# Side-chain replacements in a minibinder for chitooligosaccharide oxidase

The target is the FAD-binding PCMH-type domain of chitooligosaccharide oxidase from Gibberella zeae.

Target sequence: LPFEPAAIAVPTTVAQVSAAVECGAKHGVAISAKSGGHSYTSLGFGGEDGHLMIELDRMYSVKLAKDGTAKIQPGARLGHVATELWNQGKRALAHGTCPGVGLGGHALHGGYGMVARKHGLTLDLMIGATVVLPTGKVVHCSKTENSDLFWGIRGAGANFGVVVELEFQTFAA

Starting binder: GFRVGDLAIFVSDNPNLAELLERGARVRVLEIEVISPDRRLILIEDVDVPDPLPVRVRPRDLRR

The predicted pose of the binder on its target:
């Protein structure tokens, strides 16, 4: 690797991600984020190698709402998401037709666009996201709120900041 | 070397961690990841702050 980060932050909360990003902003420190051993680097503020790596693997909450939408943190693996959605309400992120579709570390971390585009379902089902901006500010985005950011993260992923929660429409399993 | 559960002092002036972990902070070793025979990363957290943010550092960032 061209760079070796001197430290890796291992947050469990959005506030801790925000603090790490804000540290980078205040001190001119490049930041990258990863999940599952795969780096996804924000091209907007962290380059390919960061001096402060944010490891998102411990942010894996899956919460199904009564209306069938789900909030899923980027560290969640496909098996965990599937189990939680079934246990919480017999739901799935796909119509049960493609075993490769999922939100495991590859789908949620820097490969959102690549894995989701291959299967076509995950990006179409994404209805919102919570993002820690390069300044450390935490914002929500959707088709109707911060919509330019919402469309940007669907195309470029983490280029606009660190995505700390994704929101999806689910289906009866 | 260090073992899980050890207390140590964080001694690095690492700007990557400025305001997240102060030089001189008392930390606890939570995990040790062996990258290779010659390289380790040590997961630590400040024992004197609420809701500490764990970080992985090199052994040379710590003093007993």
């Amino acid at each position: 690797l061209p760079f070796e980060p001197a430290a890796i932050a291992v947050p469990t909360t959005v506030a801790q991600v925000s603090a790490a990003v804000e540290c980078g902003a205040k001190h001119g420190v490049a930041i990258s984020a990863k999940s599952g051993g795969h780096s996804y680097t924000s091209l907007g503020f962290g380059g390919e190698d960061g001096h402060l790596m944010i490891e998102l693997d411990r942010m894996y909450s899956v919460k199904l709402a009564k209306d069938g939408t789900a909030k899923i943190q980027p560290g969640a693996r496909l098996g965990h998401v599937a189990t939680e959605l079934w246990n919480q309400g017999k739901r799935a992120l796909a119509h049960g037709t493609c075993p490769g579709v999922g939100l495991g570390g590859h789908a949620l971390h820097g490969g959102y666009g690549m894995v989701a585009r291959k299967h076509g379902l995950t990006l179409d089902l994404m209805i919102g996201a919570t993002v820690v901006l390069p300044t450390g500010k935490v914002v929500h985005c959707s088709k109707t709120e911060n919509s330019d950011l919402f469309w940007g993260i669907r195309g470029a992923g983490a280029n606009f900041g660190v995505v700390v929660e994704l929101e999806f429409q689910t289906f009866a399993a | 070397g260090f073992r899980v559960g050890d207390l140590a002092i964080f001694v690095s002036d690492n700007p990557n961690l400025a305001e997240l972990l102060e030089r001189g902070a008392r930390v606890r070793v939570l995990e040790i990841e062996v990258i290779s025979p010659d390289r380790r990363l040590i997961l630590i957290e400040d024992v004197d702050v609420p809701d500490p943010l764990p970080v992985r550092v090199r052994p040379r960032d710590l003093r007993r």

All structures and binding changes here are computed predictions, unconfirmed by measurement.

## Asn16→Val + Leu17→Ile + Glu31→Asp

Problem: If these binder replacements are made, does binding suffer?

Solution: No, predicted binding improves, and this mutant becomes the running best. Asn16, in the binder's helix, touches target Val29 and hydrogen-bonds to the His51 backbone; valine instead rests on target Ala6 and Ala7, plausibly a good nonpolar match. Ile17 still meets target Ala7, and Asp31 keeps the salt bridge to target Arg58. No single replacement can take the credit.

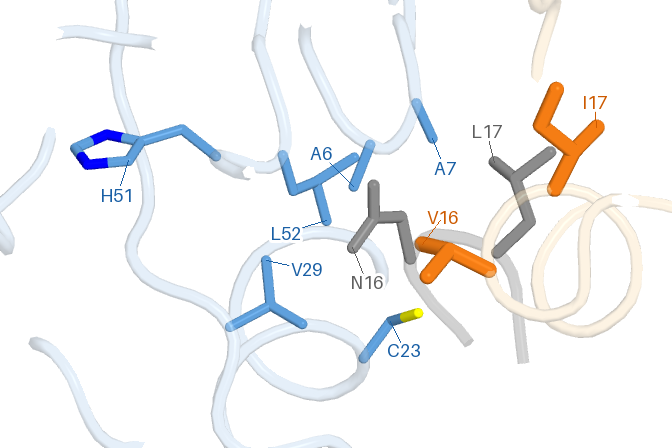
Asn16→Val and Leu17→Ile near target Ala6, Ala7, Val29 and His51, with old side chains gray, new ones orange and target residues blue. Each close-up shows one of several predicted models, with close polar atoms joined by dashes; a bond that most other predictions lack is treated as absent in the text.

## Ile17→Tyr + Glu19→Trp + Arg39→Phe

Problem: Should this combination be avoided?

Solution: Not necessarily; it is predicted to be neutral, so the running best stays. Tyr17 adds a hydrogen bond to the target's Ile8 backbone, and Phe39 finds target Phe3 and Phe45. Trp19 reaches target Val29 but gives up the salt bridge to Lys26. Gains and losses may cancel.

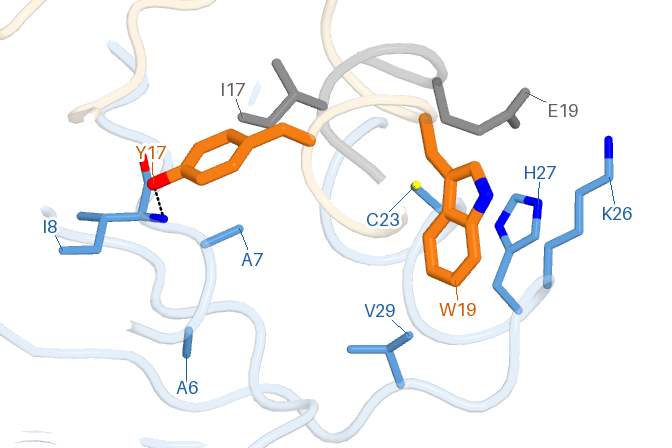
Ile17→Tyr and Glu19→Trp near target Ile8, Lys26 and Val29.

## Asp38→Thr + Val55→Ile

Problem: Does this pair improve or worsen binding?

Solution: It worsens predicted binding and is dropped. Binder loop position 38 has no stable contact either way, and strand position 55 only grazes the target. Elsewhere, binder Asn14 loses its hydrogen bond to target Ala6, which may contribute.

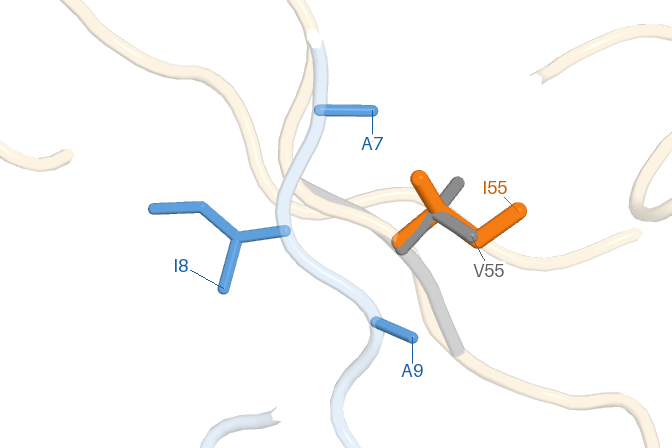
Val55→Ile beside target Ala7, Ile8 and Ala9.

## Val55→Ile

Problem: If Val55→Ile is made alone, does binding suffer?

Solution: Yes, slightly, in the prediction, so valine stays. Its light contact with target Ile8 and Ala9 shifts to Ala7 and Ile8, while binder Val16 trades target Ala7 for Val29. The milder loss suggests that Asp38→Thr has a cost of its own.

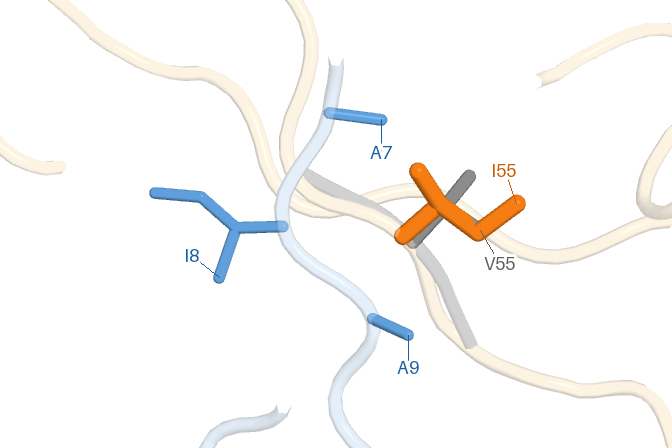
Val55→Ile with target Ala7, Ile8 and Ala9.

## Asn14→Asp + Ile35→Tyr + Pro54→Thr

Problem: Should this mutant be avoided?

Solution: Yes, predicted binding drops sharply. Asp14 loses the hydrogen bond to the target's Ala6 backbone. Thr54 keeps the backbone pairing with target Val10 but exchanges proline's packing for another hydrogen bond. Tyr35 gains hydrogen bonds to target His38 and Tyr40, apparently without compensating. The mutant is discarded.

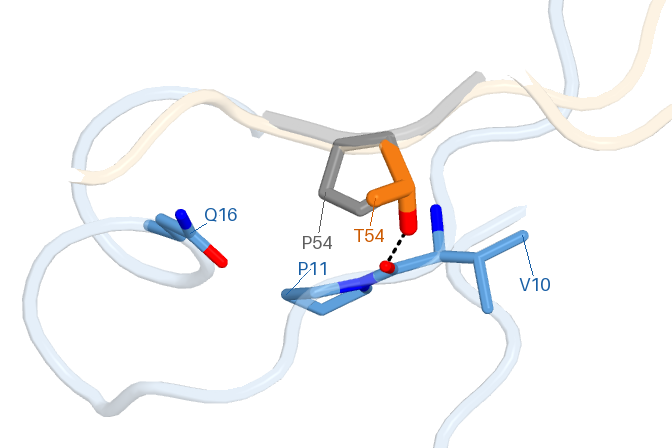
Pro54→Thr near target Val10, Pro11 and Gln16.

## Leu43→Gln

Problem: Does Leu43→Gln help or hurt binding?

Solution: It hurts predicted binding, so leucine stays. This binder strand residue lies against target Val10 and Arg58, whereas glutamine keeps only Val10. A polar amide is probably a poorer partner for that hydrophobic side chain.

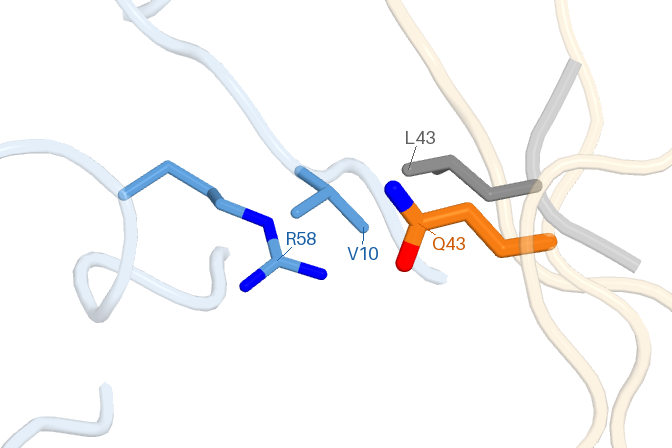
Leu43→Gln beside target Val10 and Arg58.

## Arg56→Met

Problem: If binder Arg56 becomes methionine, does binding suffer?

Solution: No, it is expected to hold steady, and the running best is unchanged. The salt bridge to target Glu55 disappears, but this strand position keeps its backbone hydrogen bond with target Ile8 and its packing against Ile8 and Val10. Those may matter more than the charge.

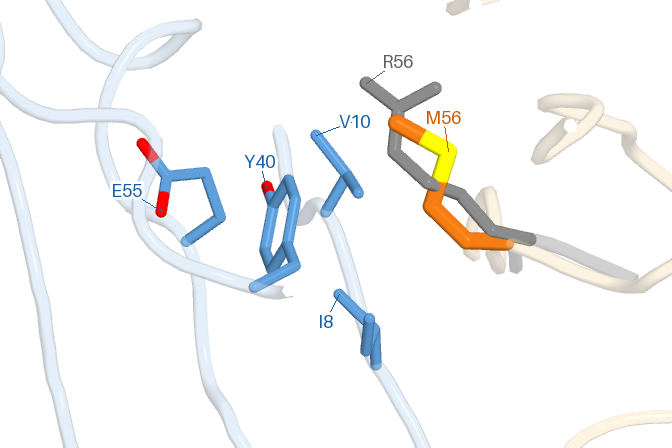
Arg56→Met near target Ile8, Val10 and Glu55.

## Ala18→Gly

Problem: Should Ala18→Gly be avoided?

Solution: No, it boosts predicted binding and joins the running best. Neither residue at this binder helix position touches the target consistently. Neighbouring Glu19 gains packing against target Lys26, but that also happens in mutants that fare worse, so the contacts leave the gain unexplained.

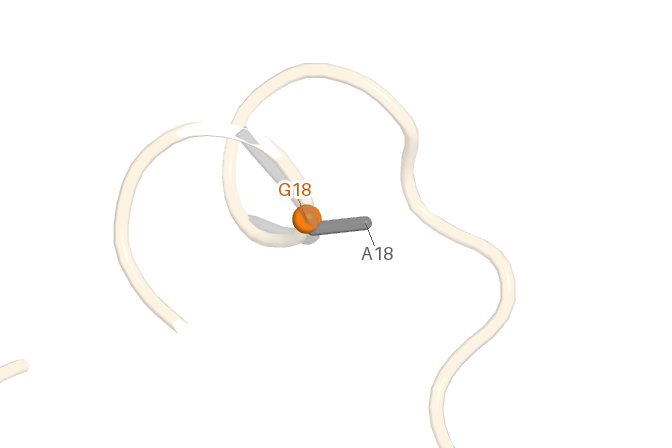
Ala18→Gly, with no target residue close enough to draw.

## Glu19→Asp + Asp51→Thr

Problem: Do these replacements improve or worsen binding?

Solution: They improve predicted binding slightly, and both carry forward. The shorter Asp19 leaves target Cys23, keeps the Lys26 salt bridge and adds a hydrogen bond to His27. Binder loop position 51 bonds to target Gln16 through its backbone either way. The new hydrogen bond could explain the gain, though neither replacement is tested alone.

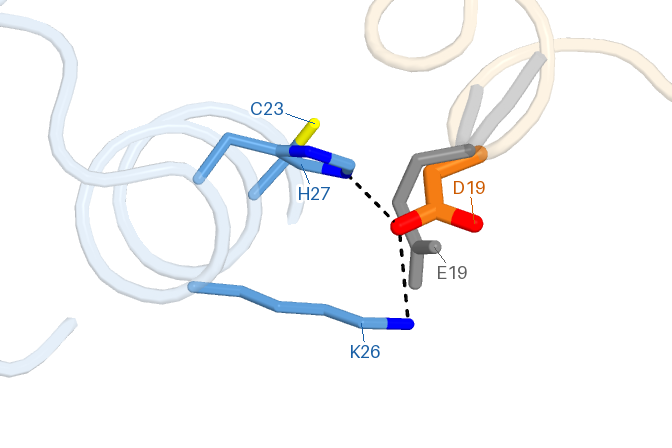
Glu19→Asp beside target Cys23, Lys26 and His27.

## Ile17→Val + Asp19→Leu

Problem: If both are made, does binding suffer?

Solution: Yes, modelled binding weakens, and neither is kept. Val17 still touches target Ala7. Leu19 rests against target Cys23 and His27 but cannot form aspartate's salt bridge or hydrogen bond, a plausible source of the loss.

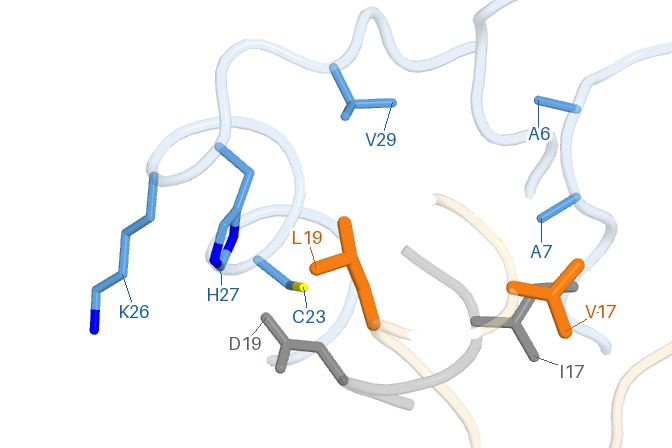
Ile17→Val and Asp19→Leu near target Ala7, Cys23, Lys26 and His27.

## Val55→Met

Problem: Should Val55→Met be avoided?

Solution: Not necessarily; the prediction is neutral, and valine remains. Methionine settles against target Ile8 and Ala9, which valine only brushes, yet the closer contact brings no clear benefit.

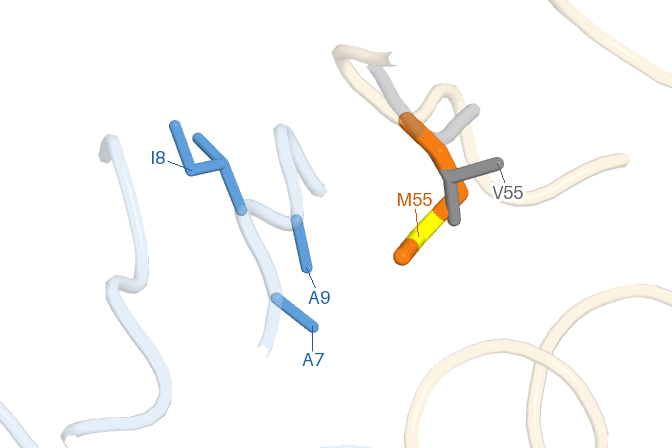
Val55→Met beside target Ala7, Ile8 and Ala9.

## Val16→Asp + Asp19→Val + Leu21→Glu

Problem: Does this combination strengthen or weaken binding?

Solution: It greatly weakens predicted binding and is set aside. Asp16 touches target Val29 in place of Ala7, His27 and Leu52, and its charge probably suits this largely nonpolar patch poorly. Val19 loses the polar links to target Lys26 and His27. Binder position 21 makes no lasting contact either way.

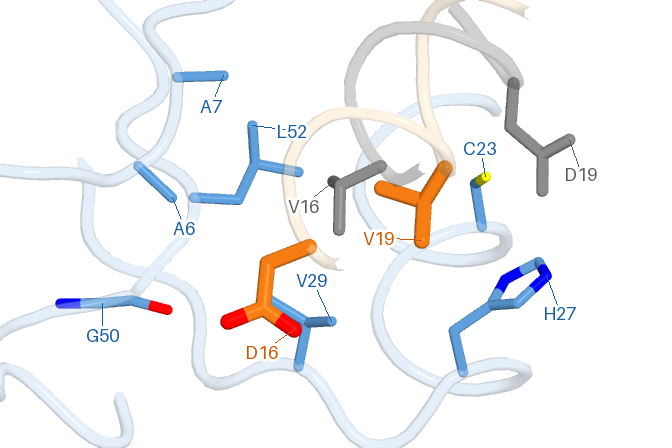
Val16→Asp and Asp19→Val near target Ala7, His27, Val29 and Leu52.

## Leu20→Tyr + Val55→Met

Problem: If this pair is introduced, does binding suffer?

Solution: Yes, computed binding falls steeply, so the running best stands. Val55→Met alone is neutral, which points to Tyr20. Like leucine, it touches target Cys23, and it adds hydrogen bonds to the target backbone at Ala19 and Ala20. However, binder Asp19 loses its packing against target Lys26 and His27, suggesting that the rigid ring disturbs how the helices meet.

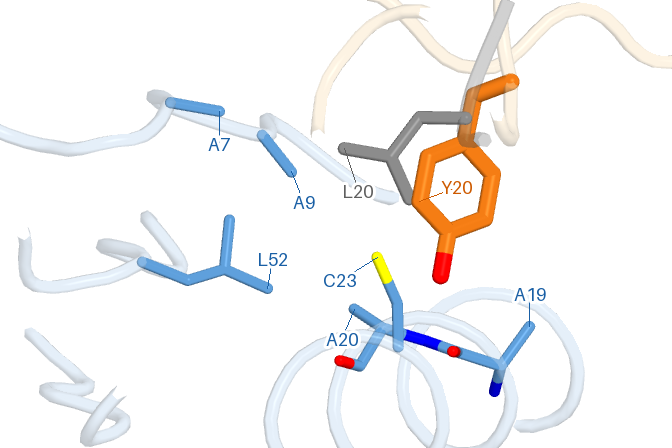
Leu20→Tyr near target Ala19, Ala20 and Cys23.

## Leu20→Met + Arg39→Tyr + Leu41→Phe

Problem: Should these replacements be avoided?

Solution: Not necessarily; together they are predicted to be neutral, though they are not adopted. Flexible Met20 keeps target Cys23 and adds Ala20 and Leu52. Tyr39 hydrogen-bonds to the target backbone at Phe3 instead of Leu1. Phe41 meets target Phe3, Pro5, Ile8 and Tyr40, where leucine only skims Ile8. A broader interface is not automatically a better one.

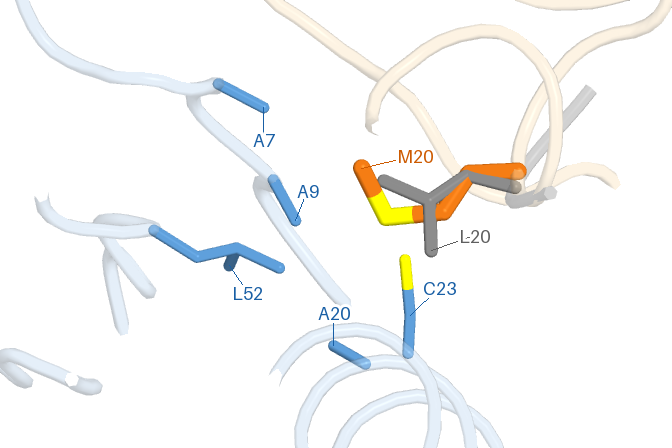
Leu20→Met near target Ala20, Cys23 and Leu52.

## Asn14→Asp

Problem: Does Asn14→Asp alone improve or worsen binding?

Solution: It worsens predicted binding, so the binder loop keeps asparagine. The amide can donate a hydrogen bond to the target's Ala6 backbone, while a charged aspartate cannot, which likely explains the loss. It may also account for part of the earlier drop alongside Ile35→Tyr + Pro54→Thr.

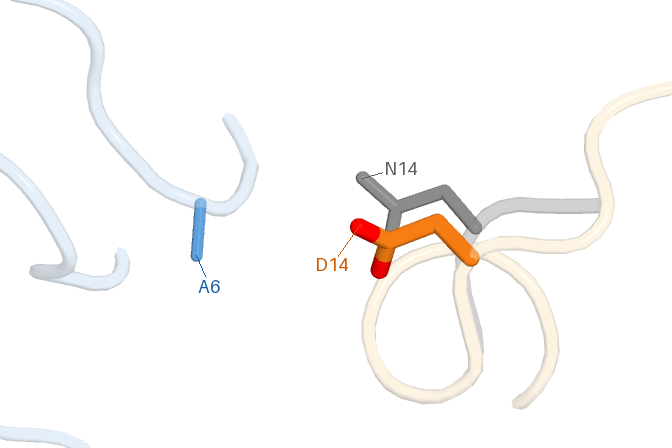
Asn14→Asp beside target Ala6.

## Arg56→Phe

Problem: If binder Arg56 becomes phenylalanine, does binding suffer?

Solution: No, modelled binding holds steady, and arginine stays. Like methionine, phenylalanine loses the salt bridge to target Glu55, preserves the backbone bond to Ile8 and covers Ile8 and Val10. Again the charge seems dispensable.

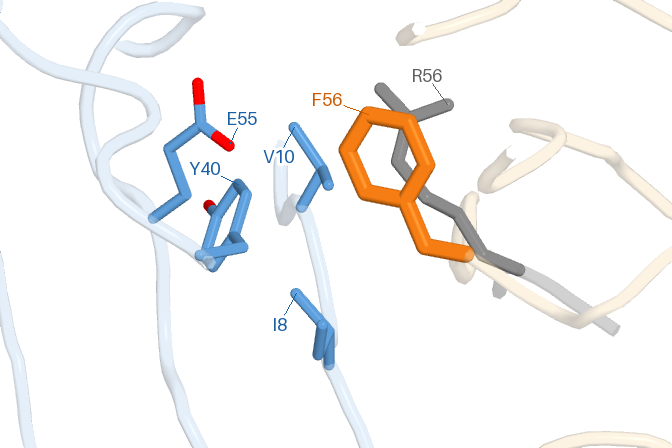
Arg56→Phe near target Ile8, Val10 and Glu55.

## Leu43→Tyr

Problem: Should Leu43→Tyr be avoided?

Solution: Yes, predicted binding drops a long way, and leucine is retained. Tyrosine hydrogen-bonds to target Glu55 and leans on Arg58, but abandons Val10. Together with the glutamine result, this suggests that the position prefers a nonpolar side chain of about leucine's size.

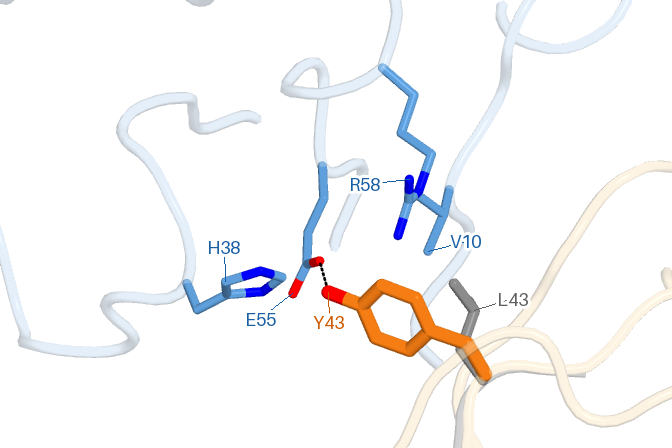
Leu43→Tyr near target Val10, Glu55 and Arg58.

## The overall best

The best design carries Asn16→Val + Leu17→Ile + Ala18→Gly + Glu19→Asp + Glu31→Asp + Asp51→Thr. It is predicted to bind far better than the starting binder, and its interface is modelled with confidence.

Final binder: GFRVGDLAIFVSDNPVIGDLLERGARVRVLDIEVISPDRRLILIEDVDVPTPLPVRVRPRDLRR

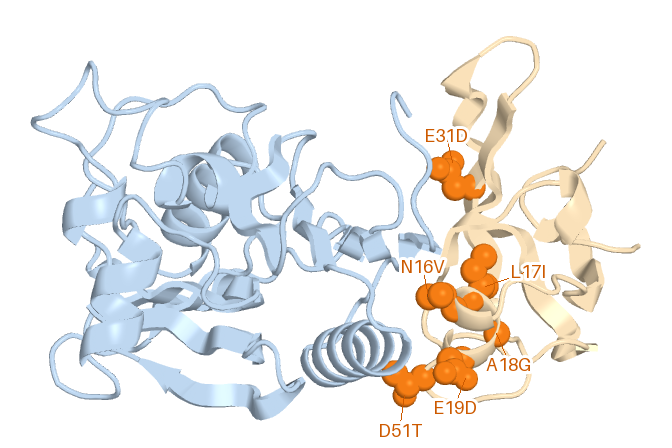
The final complex, with the target pale blue, the binder pale orange and the replaced side chains as orange spheres.

## What this target wants

Along the binder's helix, the predictions favor aliphatic side chains: Val16 and Ile17 against target Ala7, and Leu20 against target Cys23. Asp19 suits target Lys26 and His27, although a mutant with tryptophan there breaks even. Gly18 helps for reasons that remain unclear. Just before the helix, Asn14 supplies a hydrogen-bond donor to the target's Ala6 backbone.

Binder residues 51 to 54 and 56 provide backbone hydrogen bonds and packing along target Ile8 to Pro11 and at Gln16, with binder Leu43 also covering target Val10. Binder position 56 accepts arginine, methionine or phenylalanine, all large enough to lie against target Ile8.

On the binder, the predictions argue against aspartate at 14, glutamine or tyrosine at 43, probably tyrosine at 20 and, mildly, isoleucine at 55. Aspartate at 16, leucine or valine at 19, and threonine at 38 or 54 are suspect, but appear only in combinations. Overall, preserving the existing packing and backbone hydrogen bonds looks more useful than adding contacts with bulky side chains.